# Mutating a minibinder against Rad50

The target was the DNA double-strand break repair Rad50 ATPase from Bacilli.

Target sequence: MDKQRQLLLKLENLDNDFNRKRRQLDEAMDDASQEKWRFHQELENLSEQIRYIHQKRDYEASEDLQKAYHLISSIQEEGDWKVKNTLTKLENEHEEHQALYKKQVNSYEEELHQLKKDRDL

Starting binder sequence: SEEEEEKKEEKRRFRARFIRRFIKILKEVVKKANDFFGPPEEEEEEDDDDDDDKAIDRVLKWFRGIMLLIAKAKIKLLQLLIELDAEEAS

Predicted complex (target, then binder):
């Protein structure tokens, strides 16, 4: 009974820890997605400022203006890659944590099953 | 008139210099964004028992760093616009 109760407490603690870490990872992924959206909004605002300067100067589209847009696109692509890489890392960590949790649960449940089997003899 | 065409050409050259300065600012933002995301050796040294918490903090720092660089670029663009408006008013 004491060993069985210890195993049940370990299972309860393991479940609580898993649920806490899952919530923390989900919040981090949501934060990363929000920052990606804000990043895109700021780059769009920057592009609008450049367009406004071009219009205020009553100036034909120039090779220099095209260079500016290409540089902004480069910044966006770099940021998109880093956000994608970060989200992929968070998802992989989540999957690894879930796999480890399942292995630990199975291990404790097997011990619990053996304890019950030994008692019933 | 030839005098009017020369004044238009001077304004075009002046404005082209400001556009090129703006392009330099954007190039600096790109360079700093690449450098700001940190050296790999520091990330390896911080790889210890609390990797999940440190990875999340690094993710949030990366996003905040990107947004800071964008905000600095917008401030420099505003400074350039103010300089351009002052030159055209004189």

Every structure and effect on binding here is a computational model's best guess, and none was measured.

## 1. R20I + I56A + F63Q + K74A

R20I + I56A + F63Q + K74A was expected to reduce affinity relative to the starting design, which remained the reference. Originally, binder I56 had rested against target A28, F63 against target E35 and V83, and K74 had formed a salt bridge with target E42. Binder R20 had only grazed target D64. The mutant could not be placed reliably, but losing both hydrophobic bulk and a charge pair plausibly hurt.

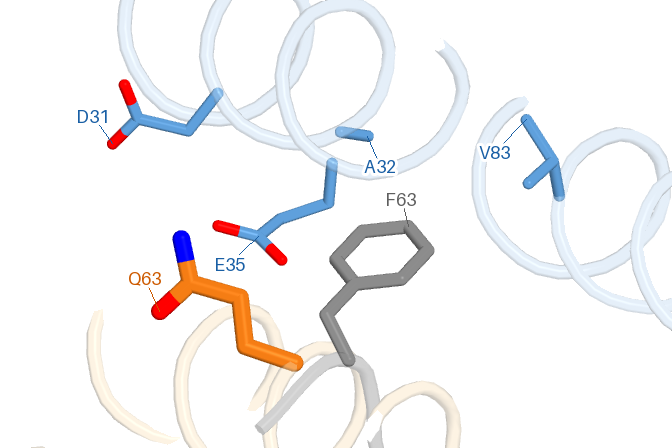
Binder F63Q near target E35 and V83, with the old side chain in gray, the new one in orange and target residues in blue. These views use one predicted model apiece and draw its polar contacts as dashes; the text counts only contacts that most of the models share.

## 2. N34K + D52R + L77Y + L81V

N34K + D52R + L77Y + L81V was a far better predicted binder and became the reference. On the binder's second helix, D52 had sat near the similarly negative target E93, whereas arginine lay against target L90. Binder L77 had hardly reached the target, but tyrosine met target I50 and I53 and hydrogen-bonded to H54.

Binder V81 kept the contact with target I53, and position 34 still only brushed target E78. Relieved repulsion and the new aromatic contacts were likely contributors, although neither was tested alone.

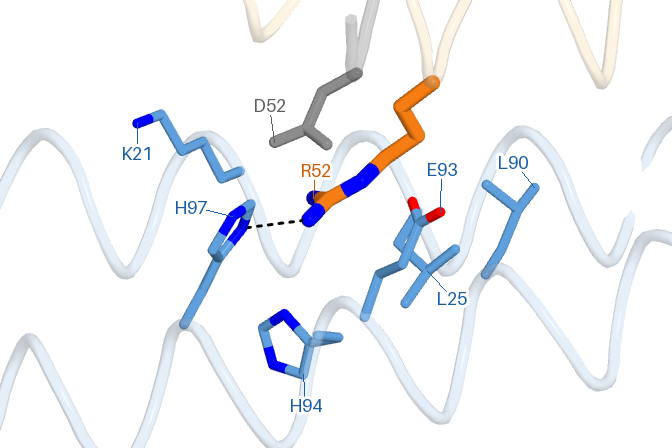
Binder D52R with target K21, L90 and E93.

## 3. V30L + M67R + E88D

V30L + M67R + E88D was expected to enhance affinity, and all three mutations were carried forward. Binder M67 had lain against target R38, F39 and E42. Arginine kept touching F39 while forming salt bridges with target E35 and E42, a sensible match for an aromatic ring flanked by acids. Binder R64 and K74 lost their own bridges to those glutamates.

On the first helix, binder L30 retained target I75 and exchanged L71 for S74. Binder position 88 made no lasting contact in either form.

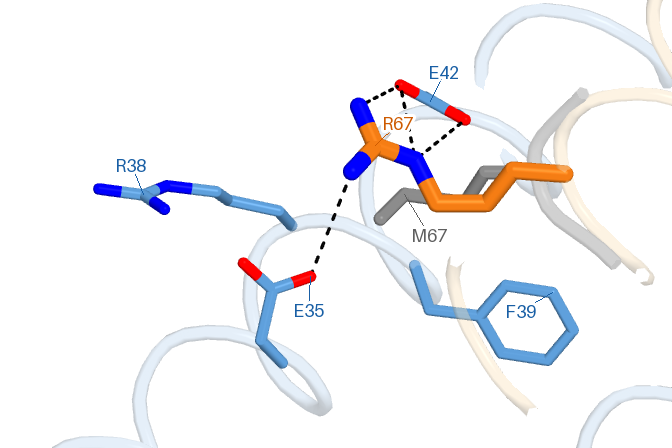
Binder M67R among target E35, R38, F39 and E42.

## 4. I19N + A33N + F36E + L60Y

By the model, I19N + A33N + F36E + L60Y was much less likely to bind. In the reference, binder I19, A33 and L60 had touched target D64, E78 and E35, respectively, and the binder's loop residue F36 had skimmed target K82. No dependable complex emerged. Making three nonpolar positions polar may have weakened packing, or the tyrosine may have been too bulky.

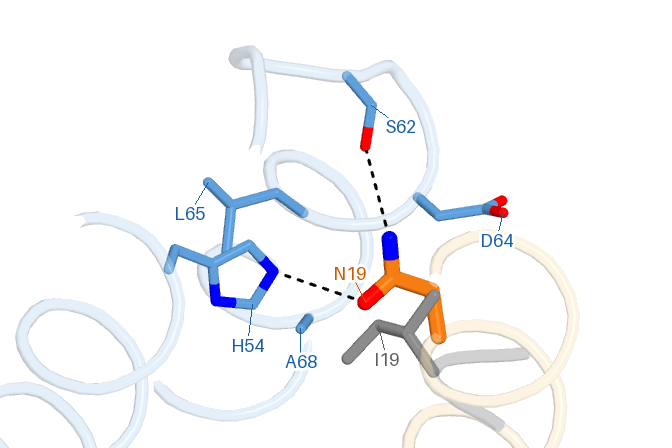
Binder I19N beside target H54, D64 and A68.

## 5. A33Q + D49Y + R67H

A33Q + D49Y + R67H was predicted to be severely damaging. Binder D49, in a loop, had paired with target K21, R67 with target E35 and E42, and A33 had sat against target E78. The mutant's position was uncertain. Tyrosine is uncharged, and histidine is shorter than arginine and mostly neutral, so lost salt bridges were a reasonable suspicion.

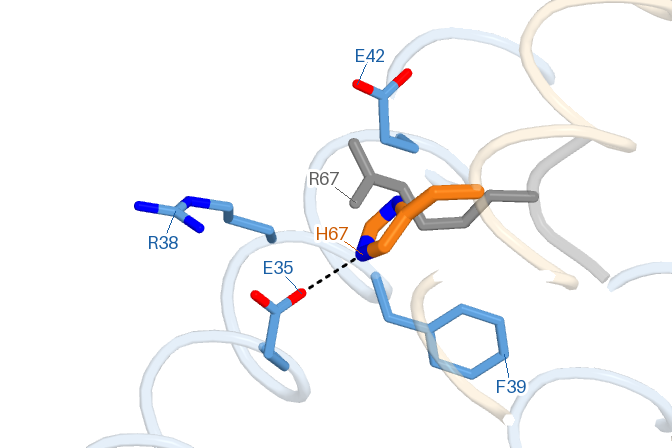
Binder R67H with target E35, R38, F39 and E42.

## 6. R52K + A55L + F63M + L78Q

R52K + A55L + F63M + L78Q made a poorer predicted binder. Binder K52 still met target L90, while L55 and Q78 picked up target K89 and Q49, respectively. Methionine at 63 kept most of the phenylalanine's neighbors but lost target G79, and binder R67 lost its bridge to target E42. A flat ring may fill the space over a glycine better than a flexible chain does.

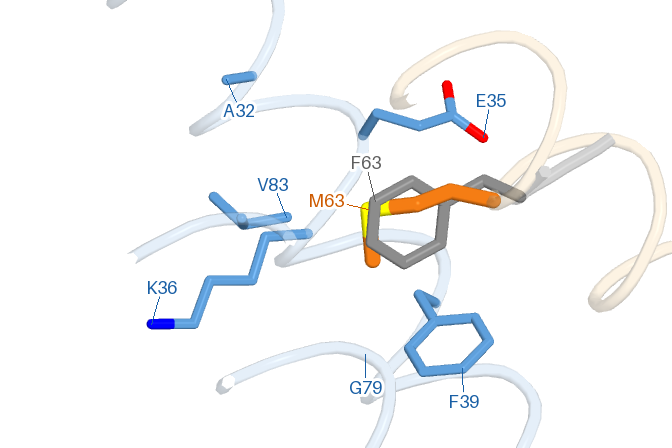
Binder F63M amid target E35, K36, F39, G79 and V83.

## 7. K8R + R12Y + A16V + K27P

K8R + R12Y + A16V + K27P was expected to hurt badly. Along the binder's first helix, R12 had formed a salt bridge with target D58 and K27 had leaned on target L71, while K8 and A16 had made little or no contact. The model found no convincing arrangement. Proline was a natural suspect, since it interrupts a helix's backbone hydrogen bonds.

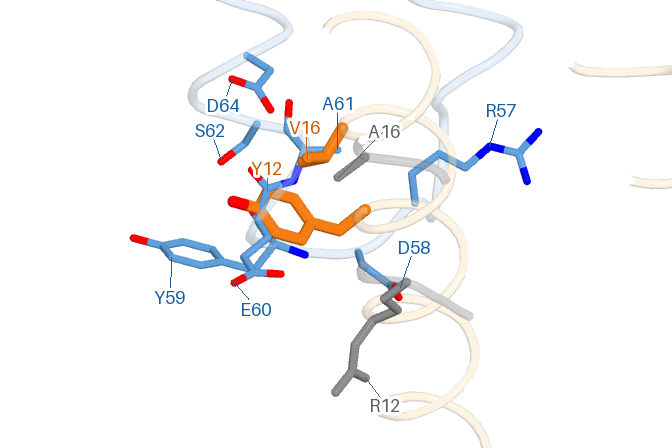
Binder R12Y + A16V, laid onto the reference's pose, near target D58, E60 and D64.

## 8. A55V + I56A + W62F + F63I

A large drop in affinity was predicted for A55V + I56A + W62F + F63I. Binder W62 and F63 had together covered a patch including target F39, G79, K82 and V83. Binder I56 had spanned target A28 and L90, while A55 had scarcely reached target T86. Shrinking three side chains on one helix may have left gaps, though there was no trustworthy complex to confirm it.

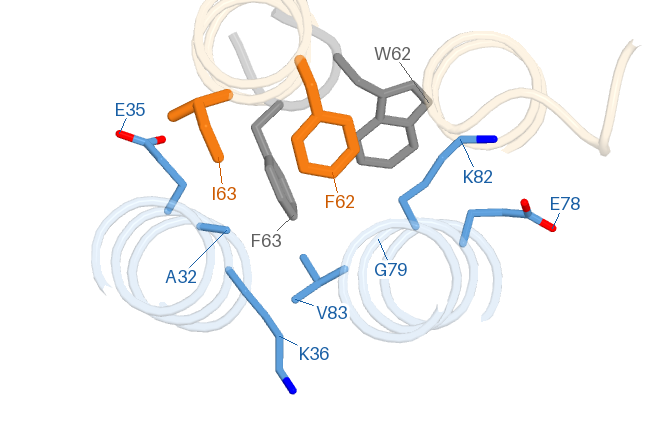
Binder F63I + W62F, overlaid on the reference's pose, with target E35, G79, K82 and V83.

## 9. I56V + L60M + R67H + I70E

I56V + L60M + R67H + I70E was a much poorer predicted binder. Binder I70 had contacted target L43, and I56 and L60 had met target A28, L90 and E35 between them. The new contacts could not be established. Glutamate would put a charge against a leucine, near the acidic target E42, just as histidine removed the arginine that had paired with that acid.

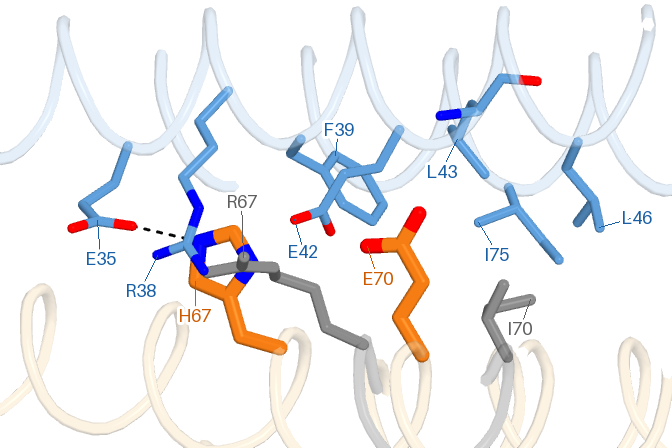
Binder R67H + I70E near target E35, F39, E42 and L43.

## 10. L26Y + I56F + V81M

L26Y + I56F + V81M was expected to reduce affinity sharply. Binder L26 had nestled among target A68, L71 and I72, I56 between target A28 and L90, and V81 against target I53. The mutant had no well-defined placement. Aromatic rings may have overfilled the first two sites, which had accommodated smaller aliphatic side chains.

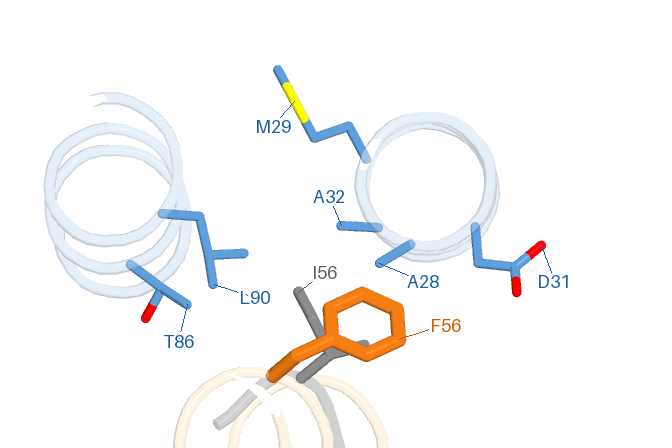
Binder I56F beside target A28, A32, T86 and L90.

## 11. R12H + I66E

The pair R12H + I66E was predicted to be highly damaging. Binder H12 lacked the arginine's salt bridge to target D58 and only grazed target Y59. Binder E66 still lay against target F39, as isoleucine had. That contact now involved a carboxylate, which is costly to pull out of water and probably suited the nonpolar ring poorly.

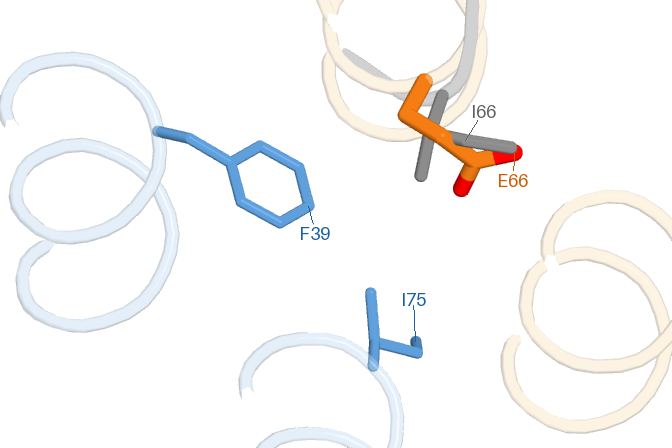
Binder I66E next to target F39 and I75.

## 12. A16E + L30F + I56V + L60I

With A16E + L30F + I56V + L60I, the model made binding far less likely. Binder A16 had bordered target D64, L30 had rested on target S74 and I75, and I56 and L60 had touched target A28, L90 and E35 between them. Without a reliable complex, acid repulsion at 16, crowding at 30 and altered shape at 56 and 60 all remained possible causes.

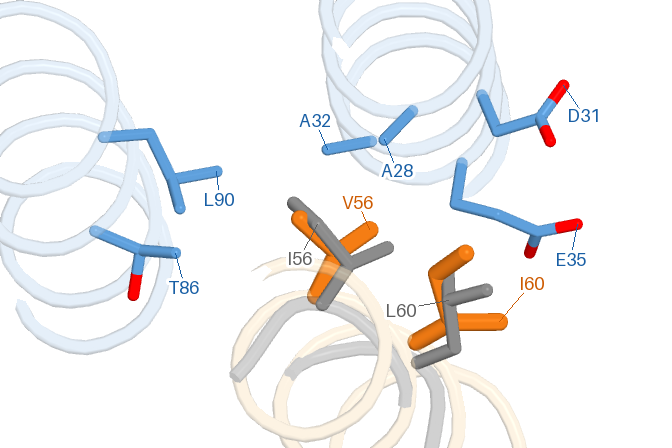
Binder I56V + L60I with target A28, E35 and L90.

## 13. K34R + I66Q + L78E

K34R + I66Q + L78E was expected to hurt considerably. Binder R34 turned a simple contact with target E78 into a salt bridge, and binder position 78 stayed peripheral. Binder Q66 remained against target F39, but R67 lost its contact with that ring. Together with mutant 11, this suggested that even an uncharged polar group was a poor substitute for I66.

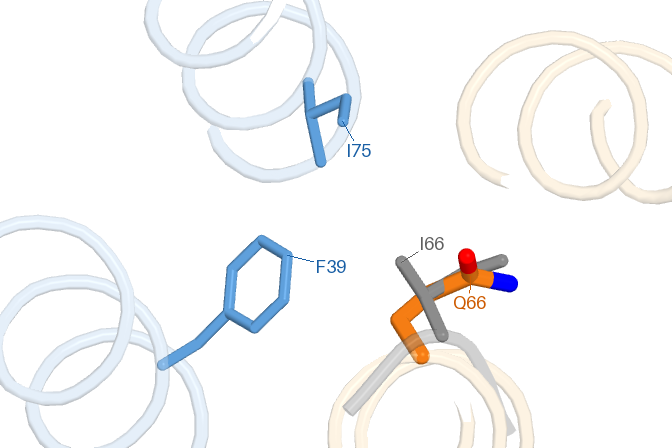
Binder I66Q facing target F39 and I75.

## 14. R13M + R67E + I70K

Predicted affinity fell steeply with R13M + R67E + I70K. Binder R13 had been only marginally involved, near target E60. The mutant could not be positioned with confidence, but R67E would present an acid to target E35 and E42, the arginine's former partners. I70K would also bring a charge to the hydrophobic contact with target L43.

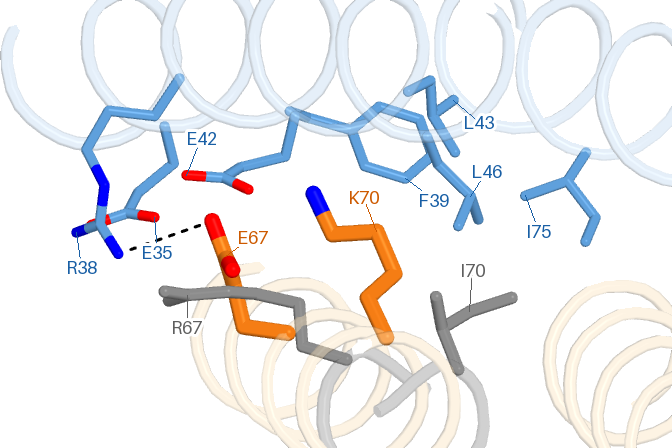
Binder R67E + I70K among target E35, F39, E42 and L43.

## 15. D49E + V59Y

D49E + V59Y gave a far poorer predicted binder. Although it kept its charge, binder E49 lost the salt bridge to target K21. Binder Y59 touched target T86, as valine had, while binder F63 lost target K36 and binder A33 lost target E78. The larger ring may have nudged the helices out of their close fit.

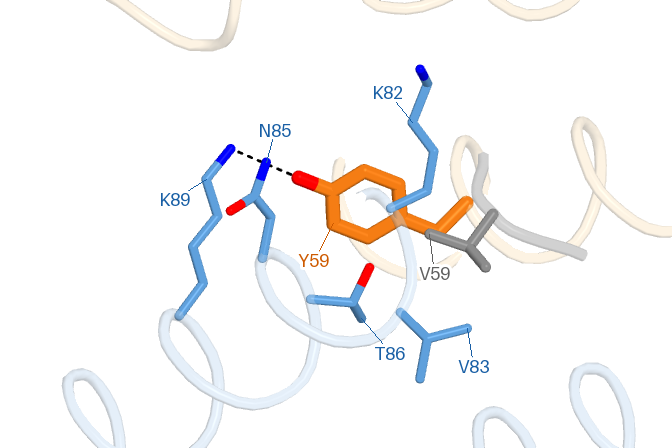
Binder V59Y near target K82, T86 and K89.

## 16. K27E + W62L + K76V + Y77I

K27E + W62L + K76V + Y77I was predicted to be tolerated, with about the same affinity, so the reference stayed. Binder E27 kept touching target L71 and added a salt bridge to target K67. Binder L62 lost the tryptophan's contacts, while I77 touched target Q49 and I53 but could not make the tyrosine's hydrogen bond to H54. Binder position 76 remained off the interface. Either gains offset losses, or the two aromatics mattered less than their contacts implied.

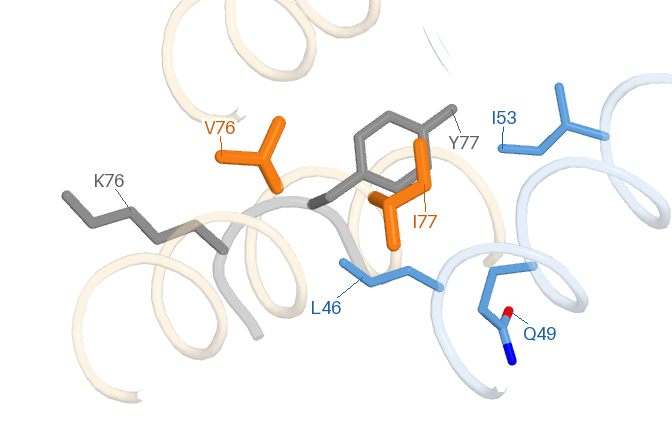
Binder Y77I + K76V, with the old binder laid onto the new pose, beside target L46, Q49 and I53.

## 17. I75A + E87L

I75A + E87L was expected to help, and it became the reference. Neither binder position made a persistent contact with the target before or after. A close approach between the positive charges of binder R15 and target R57 disappeared, but the contacts did not explain how these mutations produced the gain.

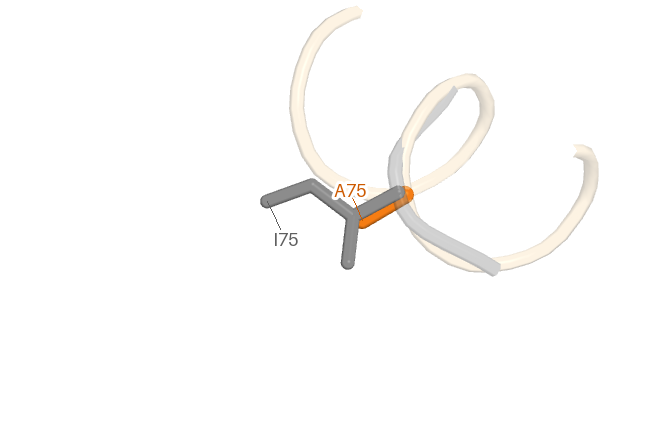
Binder I75A, with no target residue close enough to be drawn.

## 18. E43D + F63I + I66L

The model found E43D + F63I + I66L much less likely to bind. Binder position 43 lay in a loop without lasting target contact, and L66 preserved the contact with target F39. Binder I63 kept target E35, K36 and F39 but no longer reached G79 or V83, while binder W62 lost target F39 and E78. As in mutant 6, the phenylalanine's reach appeared hard to replace.

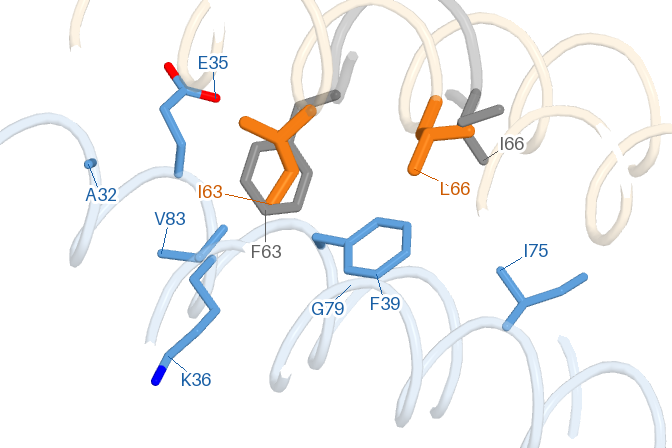
Binder F63I + I66L with target E35, F39, G79 and V83.

## 19. I56A + L60V + I66L

I56A + L60V + I66L was expected to reduce affinity. Binder A56 still touched target A28 but lost L90, as did binder R52. Binder V60 kept target E35 and added D31, and L66 stayed against target F39. Uncovering L90 may have cost more than a new salt bridge between binder R64 and target E35 returned.

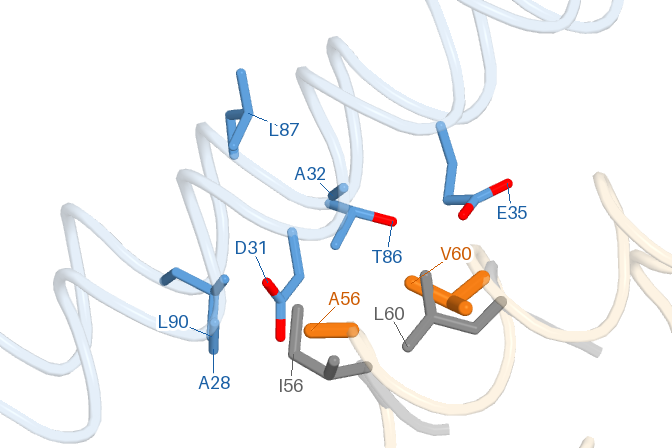
Binder I56A + L60V near target A28, D31, E35 and L90.

## The final design

The best design was mutant 17, a far better predicted binder than the start. It combined V30L + N34K + D52R + M67R + I75A + L77Y + L81V + E87L + E88D.

Final sequence: SEEEEEKKEEKRRFRARFIRRFIKILKEVLKKAKDFFGPPEEEEEEDDDDDRDKAIDRVLKWFRGIRLLIAKAKAKYLQLVIELDALDAS

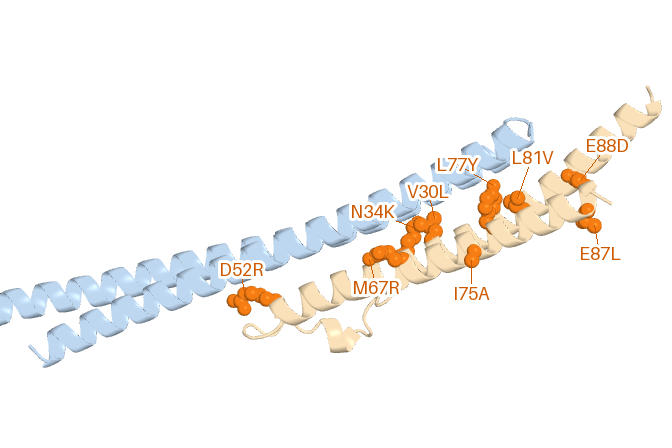
The whole final complex, with the target in pale blue, the binder in pale orange and side chains that differ from the start as orange spheres.

## What this target wants from a binder

The predictions favored a hydrophobic stripe along the binder's second helix. It had isoleucine at 56 to span target A28 and L90, a compact valine at 59 against target T86, and phenylalanine at 63 to reach from target F39 to G79 and V83. Nonpolar residues at 66 and 70 covered target F39 and L43. On the first helix, the aliphatic I23, L26 and L30 lined the target stretch from D64 to I75.

Around that stripe, the favored designs matched the target's acids. They carried arginine at 67 for target E35 and E42, and arginine in place of aspartate at 52, near target L90 and E93. Binder Y77 and V81 met the patch formed by target I50, I53 and H54, although Y77 and W62 were both replaceable in one combination.

The predictions disfavored mutants with polar groups at binder 66 or 70, histidine or glutamate at 67, replacements for I56 or F63, large rings at 26, 30, 59 or 60, or proline within the first helix. Because every mutant carried several mutations, these preferences are inferences from combinations, and they are best supported where a pattern recurred.